Biochemist: The target is the MSP domain of Arabidopsis thaliana vesicle-associated protein 2-1: LISIQPDELKFLFELEKQSYCDLKVANKTENYVAFKVKTTSPKKYFVRPNTGVIQPWDSCIIRVTLQAQREYPPDMQCKDKFLLQSTIVPPHTDVDELPQDTFTKDSGKTLTECKLKVSYI

The starting antibody Fv is: VH: QITLKESGPTLVKPTQTLTLTCTFSGFSLSTSGMEASWIRQPPGKALEWLASINVNDNKAYNPSLKSRLTVTKDTSKNQVVLTMTNMDPVDTATYYCARTSGSAFRYWGQGTLVTVSS VL: DIQMTQSPSSLSTSVGDRVTITCRASQDIGRIVAWYQQKPGKAPKLLIYDASKLQSGVASRFSGSGSGTDFTFTISSLQPEDVATYFCQQVLGLPFTFGQGTKLEIK

Predicted starting complex, target first:
């Protein structure tokens, strides 16, 4: 449904400074495609947009910001996980009007999922 | 139809803590893509972003004010709450809540003027 | 932080004139710029998002263009009801930042 570049999140880690990664998400179809970003560590990150609808053959930028941290992780290892979900939606669907079940596996629609690798540098 | 309404005190004394509530109608805070923000505008001056919270409980704060700000949400009451500690007369402003959709603040409350004075 | 520098700070012109307001970002922000109209005593109203996309219900005389660091907002033919303050906002990087605004008046 979509292509993601880059397919990994590499954050420059410096104490008490924020860092970010930009993801280009491109809709490679003639359909409107909705996406949602999930993380296991919502307090450490700010993701914008966290949900959106991409027009046919268009793209958007998702900025994932690692908020300033006061401590180094053990061994500089990141345990956080990110998941990008995507699915086809009707033409001209407004992101504000997406049904609650848009990104559920039980919606009867194909849900595409992409895990993003995460590391600190 | 999405509407937002700010509520809370309009007059606070210096050093007091301000608590403002934004109540959403026509939109659930549990909806995918939900992102709410607080913005303030001192009289006659530019808008200043304060804090944001989204459906996944990601939070972000203006770093110049981060030690004084807390944003939370109560999805059962459909409310977003801003707390700002140690108020000072320079914090006198109209405080807005807004809903972000895509890459813009698409829906705004009418705002509430908060005056900080002895 | 990404600073948004808006010019001019004020503008006085005639009904029917073309109005142009510019906004420069201190860093490349792609197309992630919004333009707002604010009338006295009122909340801002979104006009343009993603640099050039017109918000639903907004008159077609309003438009925007640009990418990267330089952005332009245009009113093709100024109407009396367009008297307001206009400002840009970047919504890519934290902290989210606004231009200082352009006060538009009619001669």

Structural biologist: All the structures and binding effects here are computed predictions, not laboratory measurements.

Biochemist: Numbering each chain sequentially, what does heavy-chain Asn58Phe mean for binding?

Structural biologist: Reduced binding is predicted. In CDR-H2, the asparagine hydrogen-bonds to the backbone of target Pro42 and rests against Phe46. Phenylalanine spreads over target Lys43 through Phe46 and Gln67, but cannot make that bond, and the antibody shifts position.

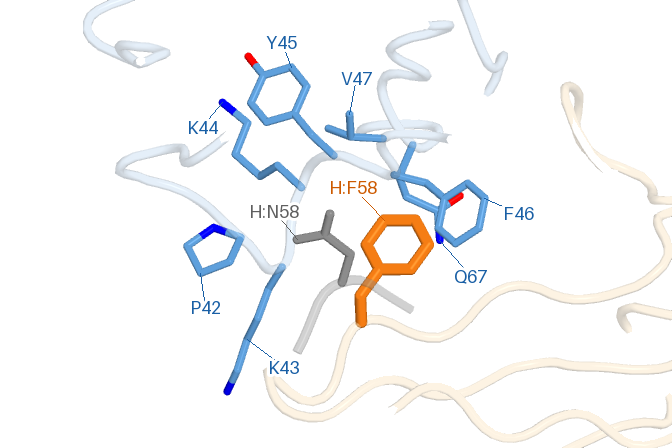
Heavy-chain Asn58Phe near target Pro42 and Phe46, with the old side chain gray, the new one orange and target residues blue. The close-ups each come from a single predicted structure, whose polar contacts are dashed; the text goes by what most predictions agree on, which may be fewer bonds.

Biochemist: Does heavy-chain Gly102Gln make a weaker binder?

Structural biologist: No, a stronger one is predicted, and it becomes the reference. Glycine in CDR-H3 only grazes the target. Glutamine lies against target Pro49 and Gly52 and hydrogen-bonds to the Val53 backbone, while its own backbone bonds to Arg48. It probably fills space that glycine leaves empty.

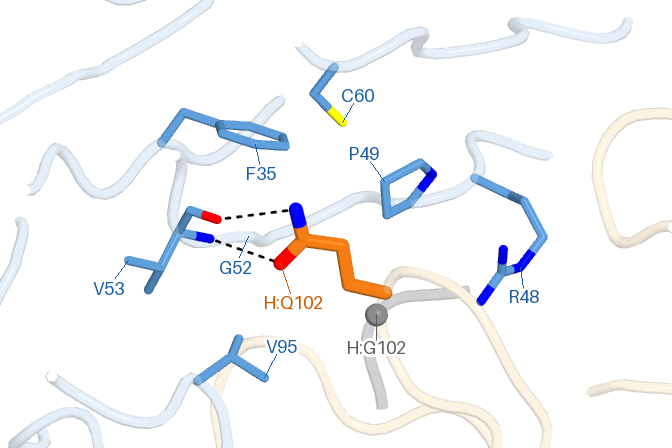
Heavy-chain Gly102Gln with target Arg48, Pro49, Gly52 and Val53.

Biochemist: Does heavy-chain Ser32Pro with Thr100Ile retain less affinity than the reference?

Structural biologist: Yes, it is predicted to retain less. Isoleucine adds packing against target Arg48, but proline in CDR-H1 lacks serine's hydrogen bond to target Thr51, and neighbouring heavy-chain Gly33 loses its own. Those losses may outweigh the gain.

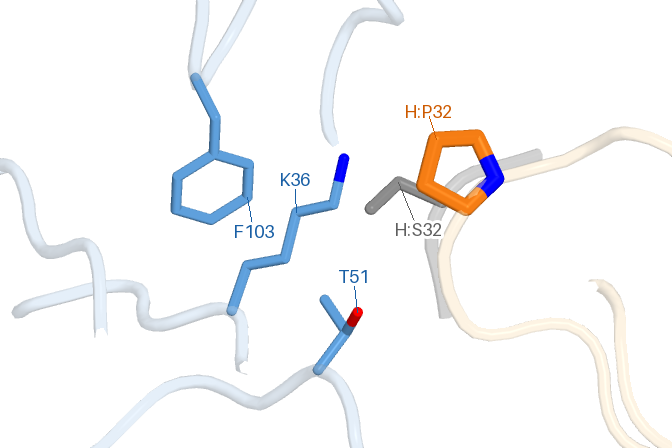
Heavy-chain Ser32Pro with target Lys36, Thr51 and Phe103.

Biochemist: Would light-chain Arg31Tyr with Gly93Ala strengthen the grip?

Structural biologist: No, the modelled grip is far weaker. Tyrosine in CDR-L1 trades a salt bridge with target Asp58 for contact with Ile61, while position 93 hardly reaches target Arg63 either way. The lost charge pair may contribute, though neither change is tested alone.

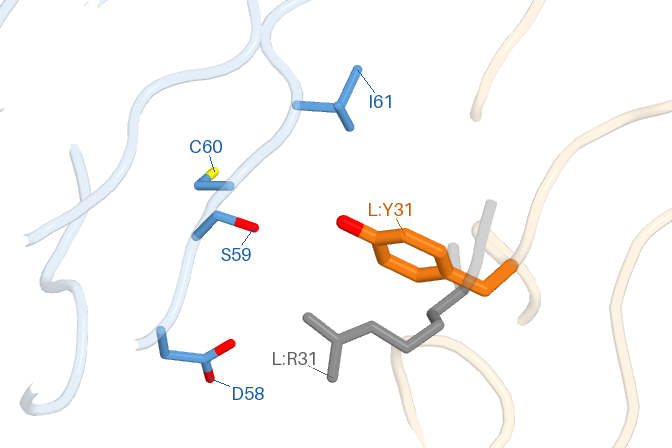
Light-chain Arg31Tyr with target Asp58 and Ile61.

Biochemist: Does binding rise after heavy-chain Asn56Asp and Gln102Asn with light-chain Leu92Gly?

Structural biologist: No, predicted binding falls sharply. Asparagine, one carbon shorter than glutamine, loses the contacts with target Arg48, Pro49, Gly52 and Val53. Glycine in CDR-L3 replaces leucine's packing against target Arg63 with a backbone hydrogen bond, and position 56 stays peripheral. Either shortened side chain could be costly.

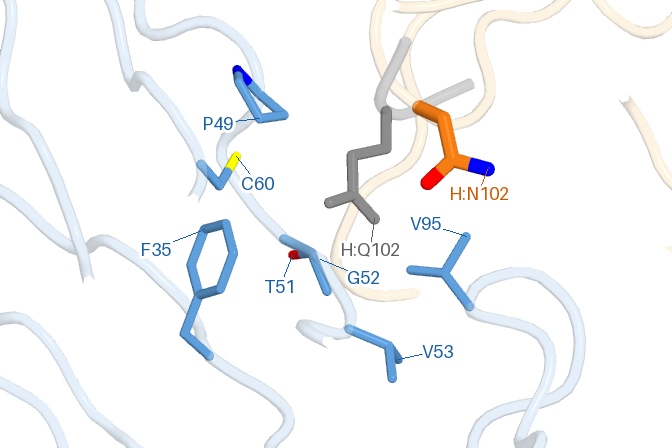
Heavy-chain Gln102Asn with target Pro49, Gly52, Val53 and Val95.

Biochemist: What happens with heavy-chain Glu35Asp and Gln102Phe?

Structural biologist: Predicted binding stays about level, so the reference stands. Aspartate gives up the salt bridge to target Arg48 and hydrogen-bonds to Asn50. Phenylalanine loses glutamine's hydrogen bonds but covers target Phe35, Pro49, Gly52 and Cys60. Gains and losses may cancel.

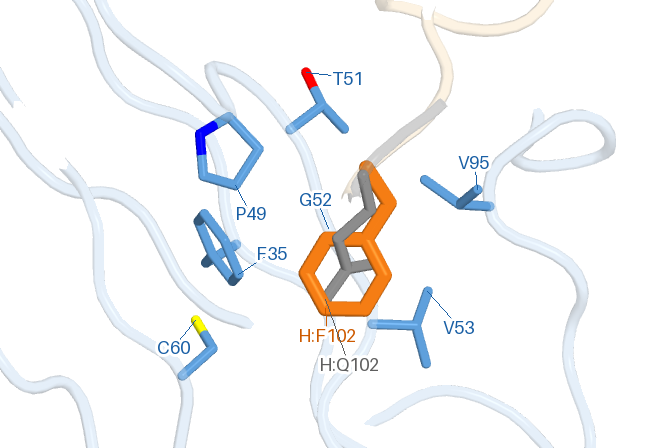
Heavy-chain Gln102Phe with target Phe35, Pro49, Gly52 and Cys60.

Biochemist: Summarise the effect of heavy-chain Asn58Phe, Ser103Trp and Arg106Lys.

Structural biologist: Greatly reduced binding is predicted. Phenylalanine again removes hydrogen bonds to the target backbone, and the pose moves. Tryptophan reaches target Pro49 and Val95, but lysine pairs only with target Asp96, where arginine's broader charged group also engages Asp94.

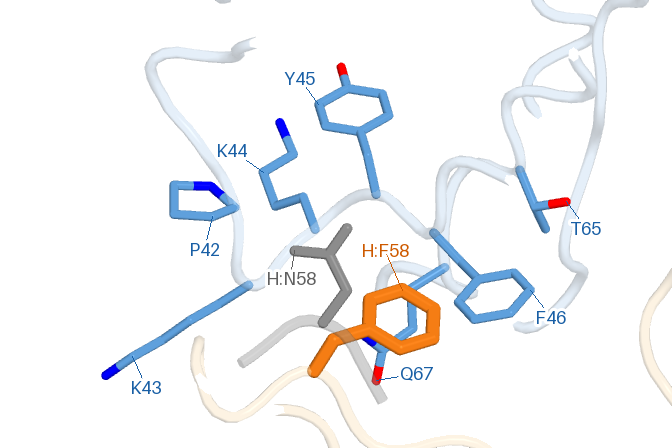
Heavy-chain Asn58Phe with target Lys44, Tyr45, Phe46 and Gln67.

Biochemist: Does light-chain Lys53Asn weaken the binder?

Structural biologist: No, computed binding is essentially unchanged, and the reference keeps lysine. This CDR-L2 position loses its salt bridge with target Asp58. That may matter little because light-chain Arg31 also pairs with that aspartate.

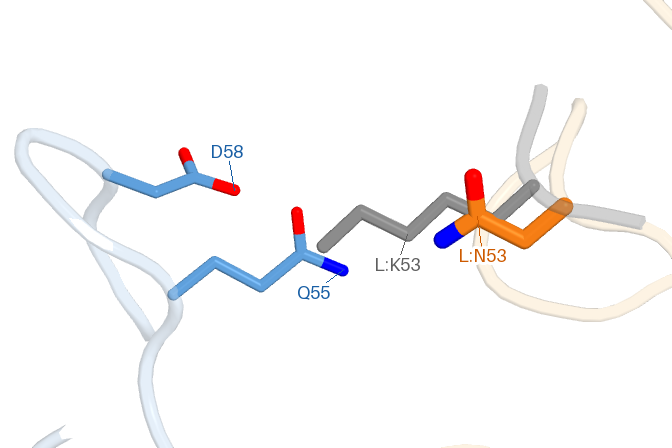
Light-chain Lys53Asn with target Gln55 and Asp58.

Biochemist: Is less affinity retained with heavy-chain Glu35Trp and Val55Thr plus light-chain Arg31Tyr?

Structural biologist: Yes, far less is predicted. The changes remove residues that form salt bridges with target Arg48 and Asp58, along with a valine that merely brushes Asn50. No reliable pose emerges, so there are no new contacts to interpret.

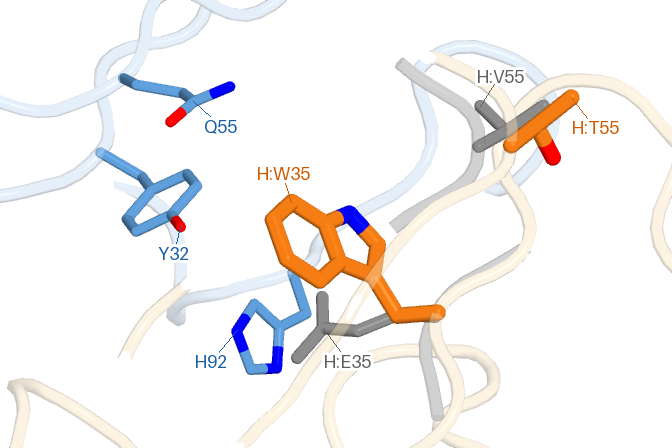
Heavy-chain Glu35Trp and Val55Thr, with the old binder laid onto the new pose, beside target Tyr32, Gln55 and His92.

Biochemist: Would heavy-chain Ser101Tyr tighten the grip?

Structural biologist: No, it is expected to loosen it. Tyrosine lies against target Val95 and Asp96 and bonds to the Val95 backbone, but the bond to target Arg48 goes. Heavy-chain Gly33 and Gln102 also lose contacts, suggesting that the ring unsettles nearby residues.

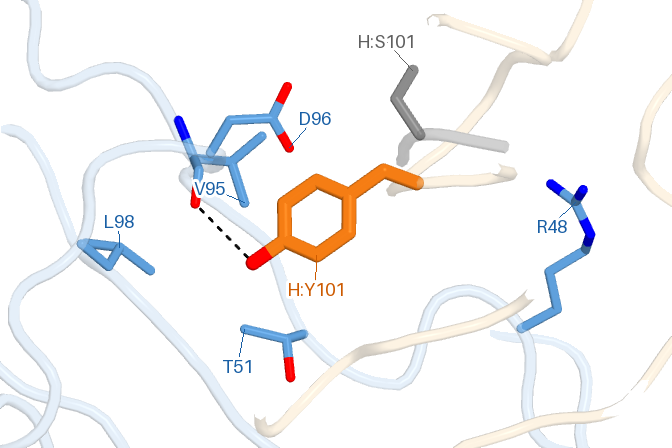
Heavy-chain Ser101Tyr with target Arg48, Val95 and Asp96.

Biochemist: Tell me whether binding rises after heavy-chain Ser32Pro and Ala104Tyr with light-chain Val91Ala.

Structural biologist: No, it is predicted to fall. Proline touches target Gln100, but both CDR-H1 hydrogen bonds to target Thr51 disappear again, a plausible cause. The other two positions make little or no target contact before or after.

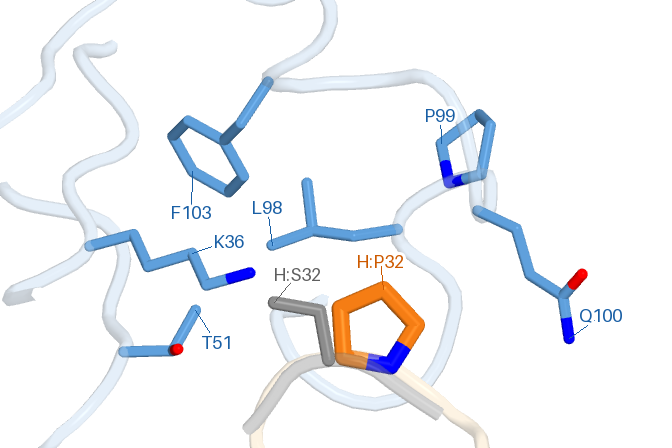
Heavy-chain Ser32Pro with target Thr51 and Gln100.

Biochemist: What happens to binding with heavy-chain Ser103Arg?

Structural biologist: It goes down in the prediction. Serine sits just within reach of target Arg48. Arginine gains contact with target Pro49 and a bond to the Ile61 backbone, but brings its positive charge close to Arg48, which probably repels it.

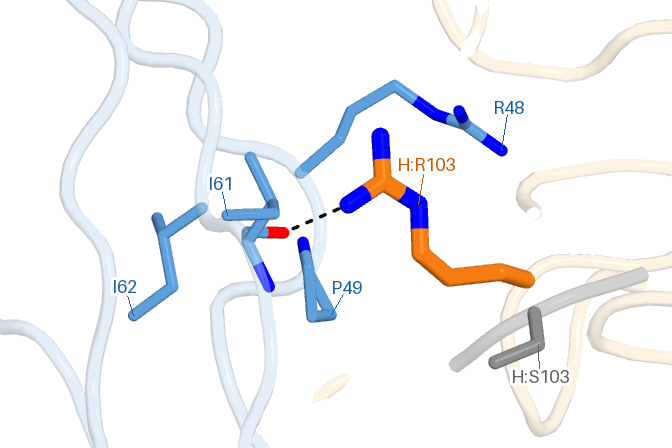
Heavy-chain Ser103Arg with target Arg48, Pro49 and Ile61.

Biochemist: Sum up heavy-chain Ser32Ile, Gly33Ala and Asn58Ser.

Structural biologist: Enhanced binding is predicted, and all three enter the reference. Isoleucine reaches the hydrophobic target residues Leu98 and Phe103 while bonding to Thr51 through its backbone. Alanine exchanges glycine's hydrogen bond for packing against target Thr51 and Val95. Serine stays against target Phe46 and bonds to the backbone at Pro42 and Tyr45, where asparagine in the outgoing reference uses Pro42 and Val47. Added nonpolar contact may explain the gain, but no change can take sole credit.

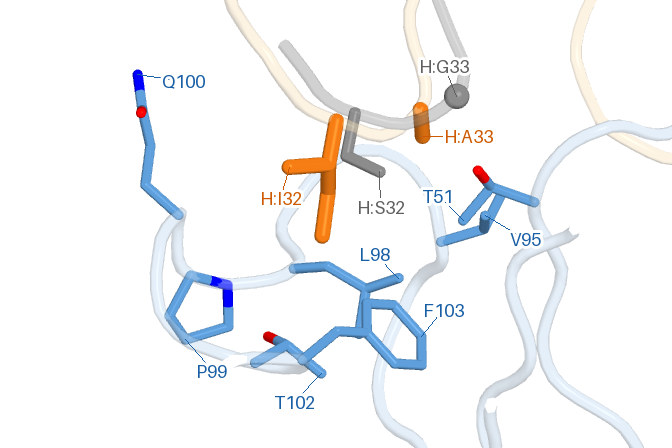
Heavy-chain Ser32Ile and Gly33Ala with target Thr51, Val95, Leu98 and Phe103.

Biochemist: Do light-chain Ile32Trp and Leu92Glu make a weaker binder?

Structural biologist: Yes, a far weaker one is predicted. Tryptophan keeps the contact with target Ile61, and glutamate adds a salt bridge and a backbone bond to target Arg63, so the local contacts don't explain it. Heavy-chain contacts lost at target Phe46 and Arg48 may matter more.

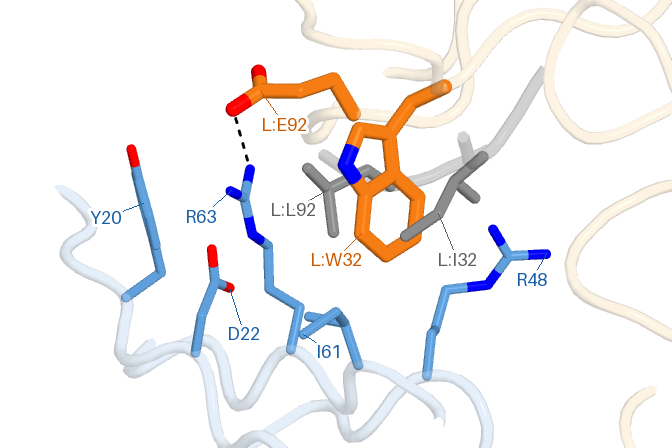
Light-chain Leu92Glu and Ile32Trp with target Arg48, Ile61 and Arg63.

Biochemist: Does light-chain Gly30Tyr with Val91Ala retain less affinity?

Structural biologist: No, it is predicted to hold more, and becomes the reference. Where glycine makes no lasting contact, tyrosine lies against target Asp22 and Ile61 and hydrogen-bonds to Asp22. A ring with a hydroxyl plausibly suits this mixed patch. Alanine's backbone bonds to target Arg48, which valine only skims, although two heavy-chain backbone bonds to Arg48 go. The two contributions aren't separated.

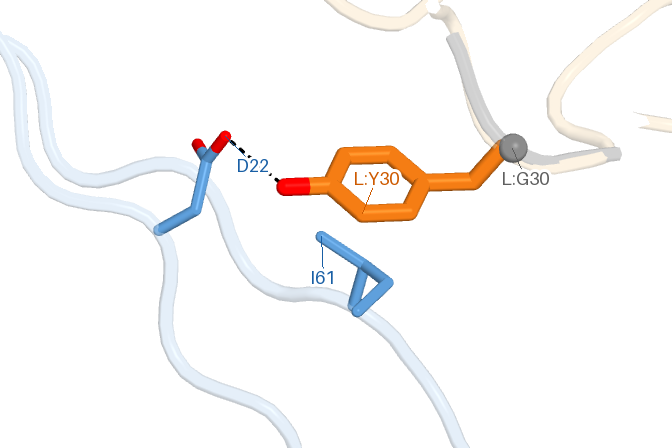
Light-chain Gly30Tyr with target Asp22 and Ile61.

Biochemist: Would heavy-chain Thr31Tyr with Gln102Asp strengthen binding?

Structural biologist: No, modelled binding stays roughly where it is, and neither change is kept. Unlike the largely idle threonine, tyrosine bonds to the target backbone from Val95 to Leu98. Aspartate loses glutamine's contacts and sits near the like-charged target Asp94, perhaps offsetting that gain.

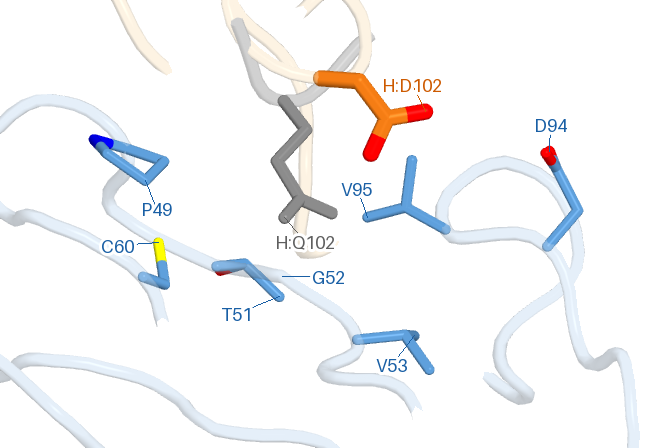
Heavy-chain Gln102Asp with target Pro49, Gly52, Val53 and Asp94.

Biochemist: Does binding rise with light-chain Arg31Asn and Leu94Phe?

Structural biologist: No, it is predicted to fall slightly. Asparagine loses the salt bridge to target Asp58 and a bond to the Ser59 backbone. Phenylalanine covers target Phe46 and Thr65 as leucine does, apparently adding little, and heavy-chain Gln102 loses its contacts.

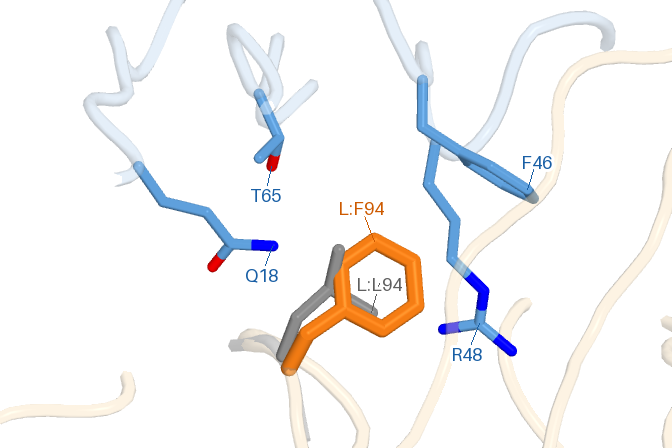
Light-chain Leu94Phe with target Phe46 and Thr65.

Biochemist: What happens with heavy-chain Ser58Val and Thr100Gly plus light-chain Leu92Gln?

Structural biologist: Computed binding drops steeply. Valine has no hydroxyl for the backbone of target Pro42 and Tyr45, and glycine loses threonine's hydrogen bond to target Arg48. Glutamine still meets target Arg63, but the antibody repositions, possibly for lack of those polar anchors.

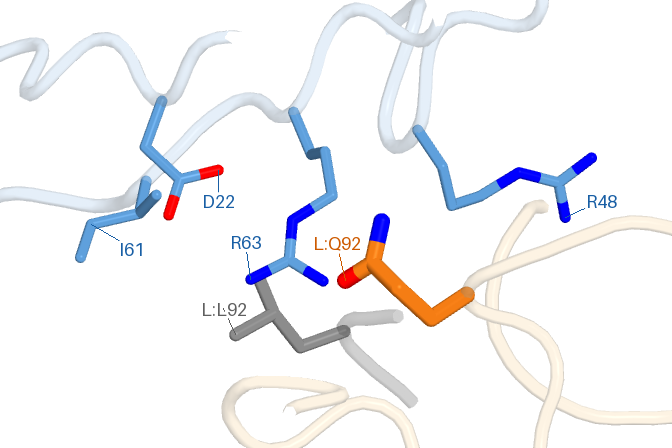
Light-chain Leu92Gln with target Ile61 and Arg63.

Biochemist: Summarise the consequence of light-chain Leu92Met.

Structural biologist: Reduced binding is predicted. Methionine keeps leucine's packing against target Arg63, adds a backbone bond to it and reaches Ile61. However, heavy-chain Ile32 comes off target Leu98, and heavy-chain Gln102 off target Pro49 and Gly52, so the local gain may cost fit elsewhere.

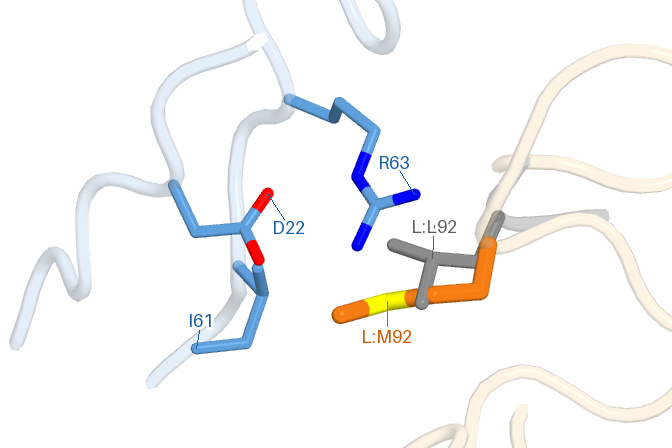
Light-chain Leu92Met with target Asp22, Ile61 and Arg63.

Biochemist: Which design ranks highest overall?

Structural biologist: The one carrying heavy-chain Ser32Ile, Gly33Ala, Asn58Ser and Gly102Gln with light-chain Gly30Tyr and Val91Ala. It is predicted to bind far better than the start, with a confidently modelled interface.

Its sequence is: VH: QITLKESGPTLVKPTQTLTLTCTFSGFSLSTIAMEASWIRQPPGKALEWLASINVNDSKAYNPSLKSRLTVTKDTSKNQVVLTMTNMDPVDTATYYCARTSQSAFRYWGQGTLVTVSS VL: DIQMTQSPSSLSTSVGDRVTITCRASQDIYRIVAWYQQKPGKAPKLLIYDASKLQSGVASRFSGSGSGTDFTFTISSLQPEDVATYFCQQALGLPFTFGQGTKLEIK

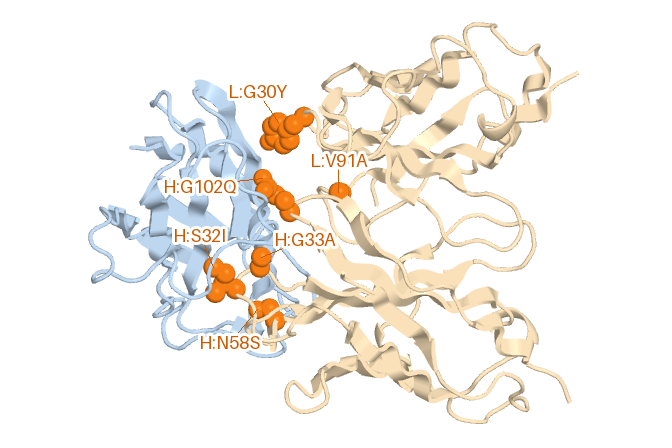
The whole final complex, with the target pale blue, the binder pale orange and side chains that differ from the start as orange spheres.

Biochemist: What does this target want from a binder?

Structural biologist: The predictions favor a core around target Phe46 and Arg48. Heavy-chain Glu35 supplies a negative charge and Thr100 a hydrogen bond, while light-chain Leu94 and Phe96 supply nonpolar packing. Heavy-chain position 58 suits a small polar side chain that bonds to the target backbone. Glutamine improves on glycine at heavy-chain 102, although phenylalanine and aspartate each hold level alongside another change.

Around that core, the favored design has hydrophobic heavy-chain Ile32 and small Ala33 near target Thr51, with light-chain Tyr30 against target Asp22 and Ile61 and a small light-chain Ala91 beside target Arg48. Arginines meet the acidic patches: heavy-chain Arg99 and Arg106 around target Asp94 and Asp96, and light-chain Arg31 at target Asp58.

The predictions disfavor phenylalanine at heavy-chain 58, tyrosine at 101 and arginine at 103. Designs with proline at heavy-chain 32 or without light-chain Arg31 also fare worse, though always with other changes present. Every design replacing light-chain Leu92 ranks lower, even when it adds local contacts, so a new contact is best weighed against what the rest of the interface loses.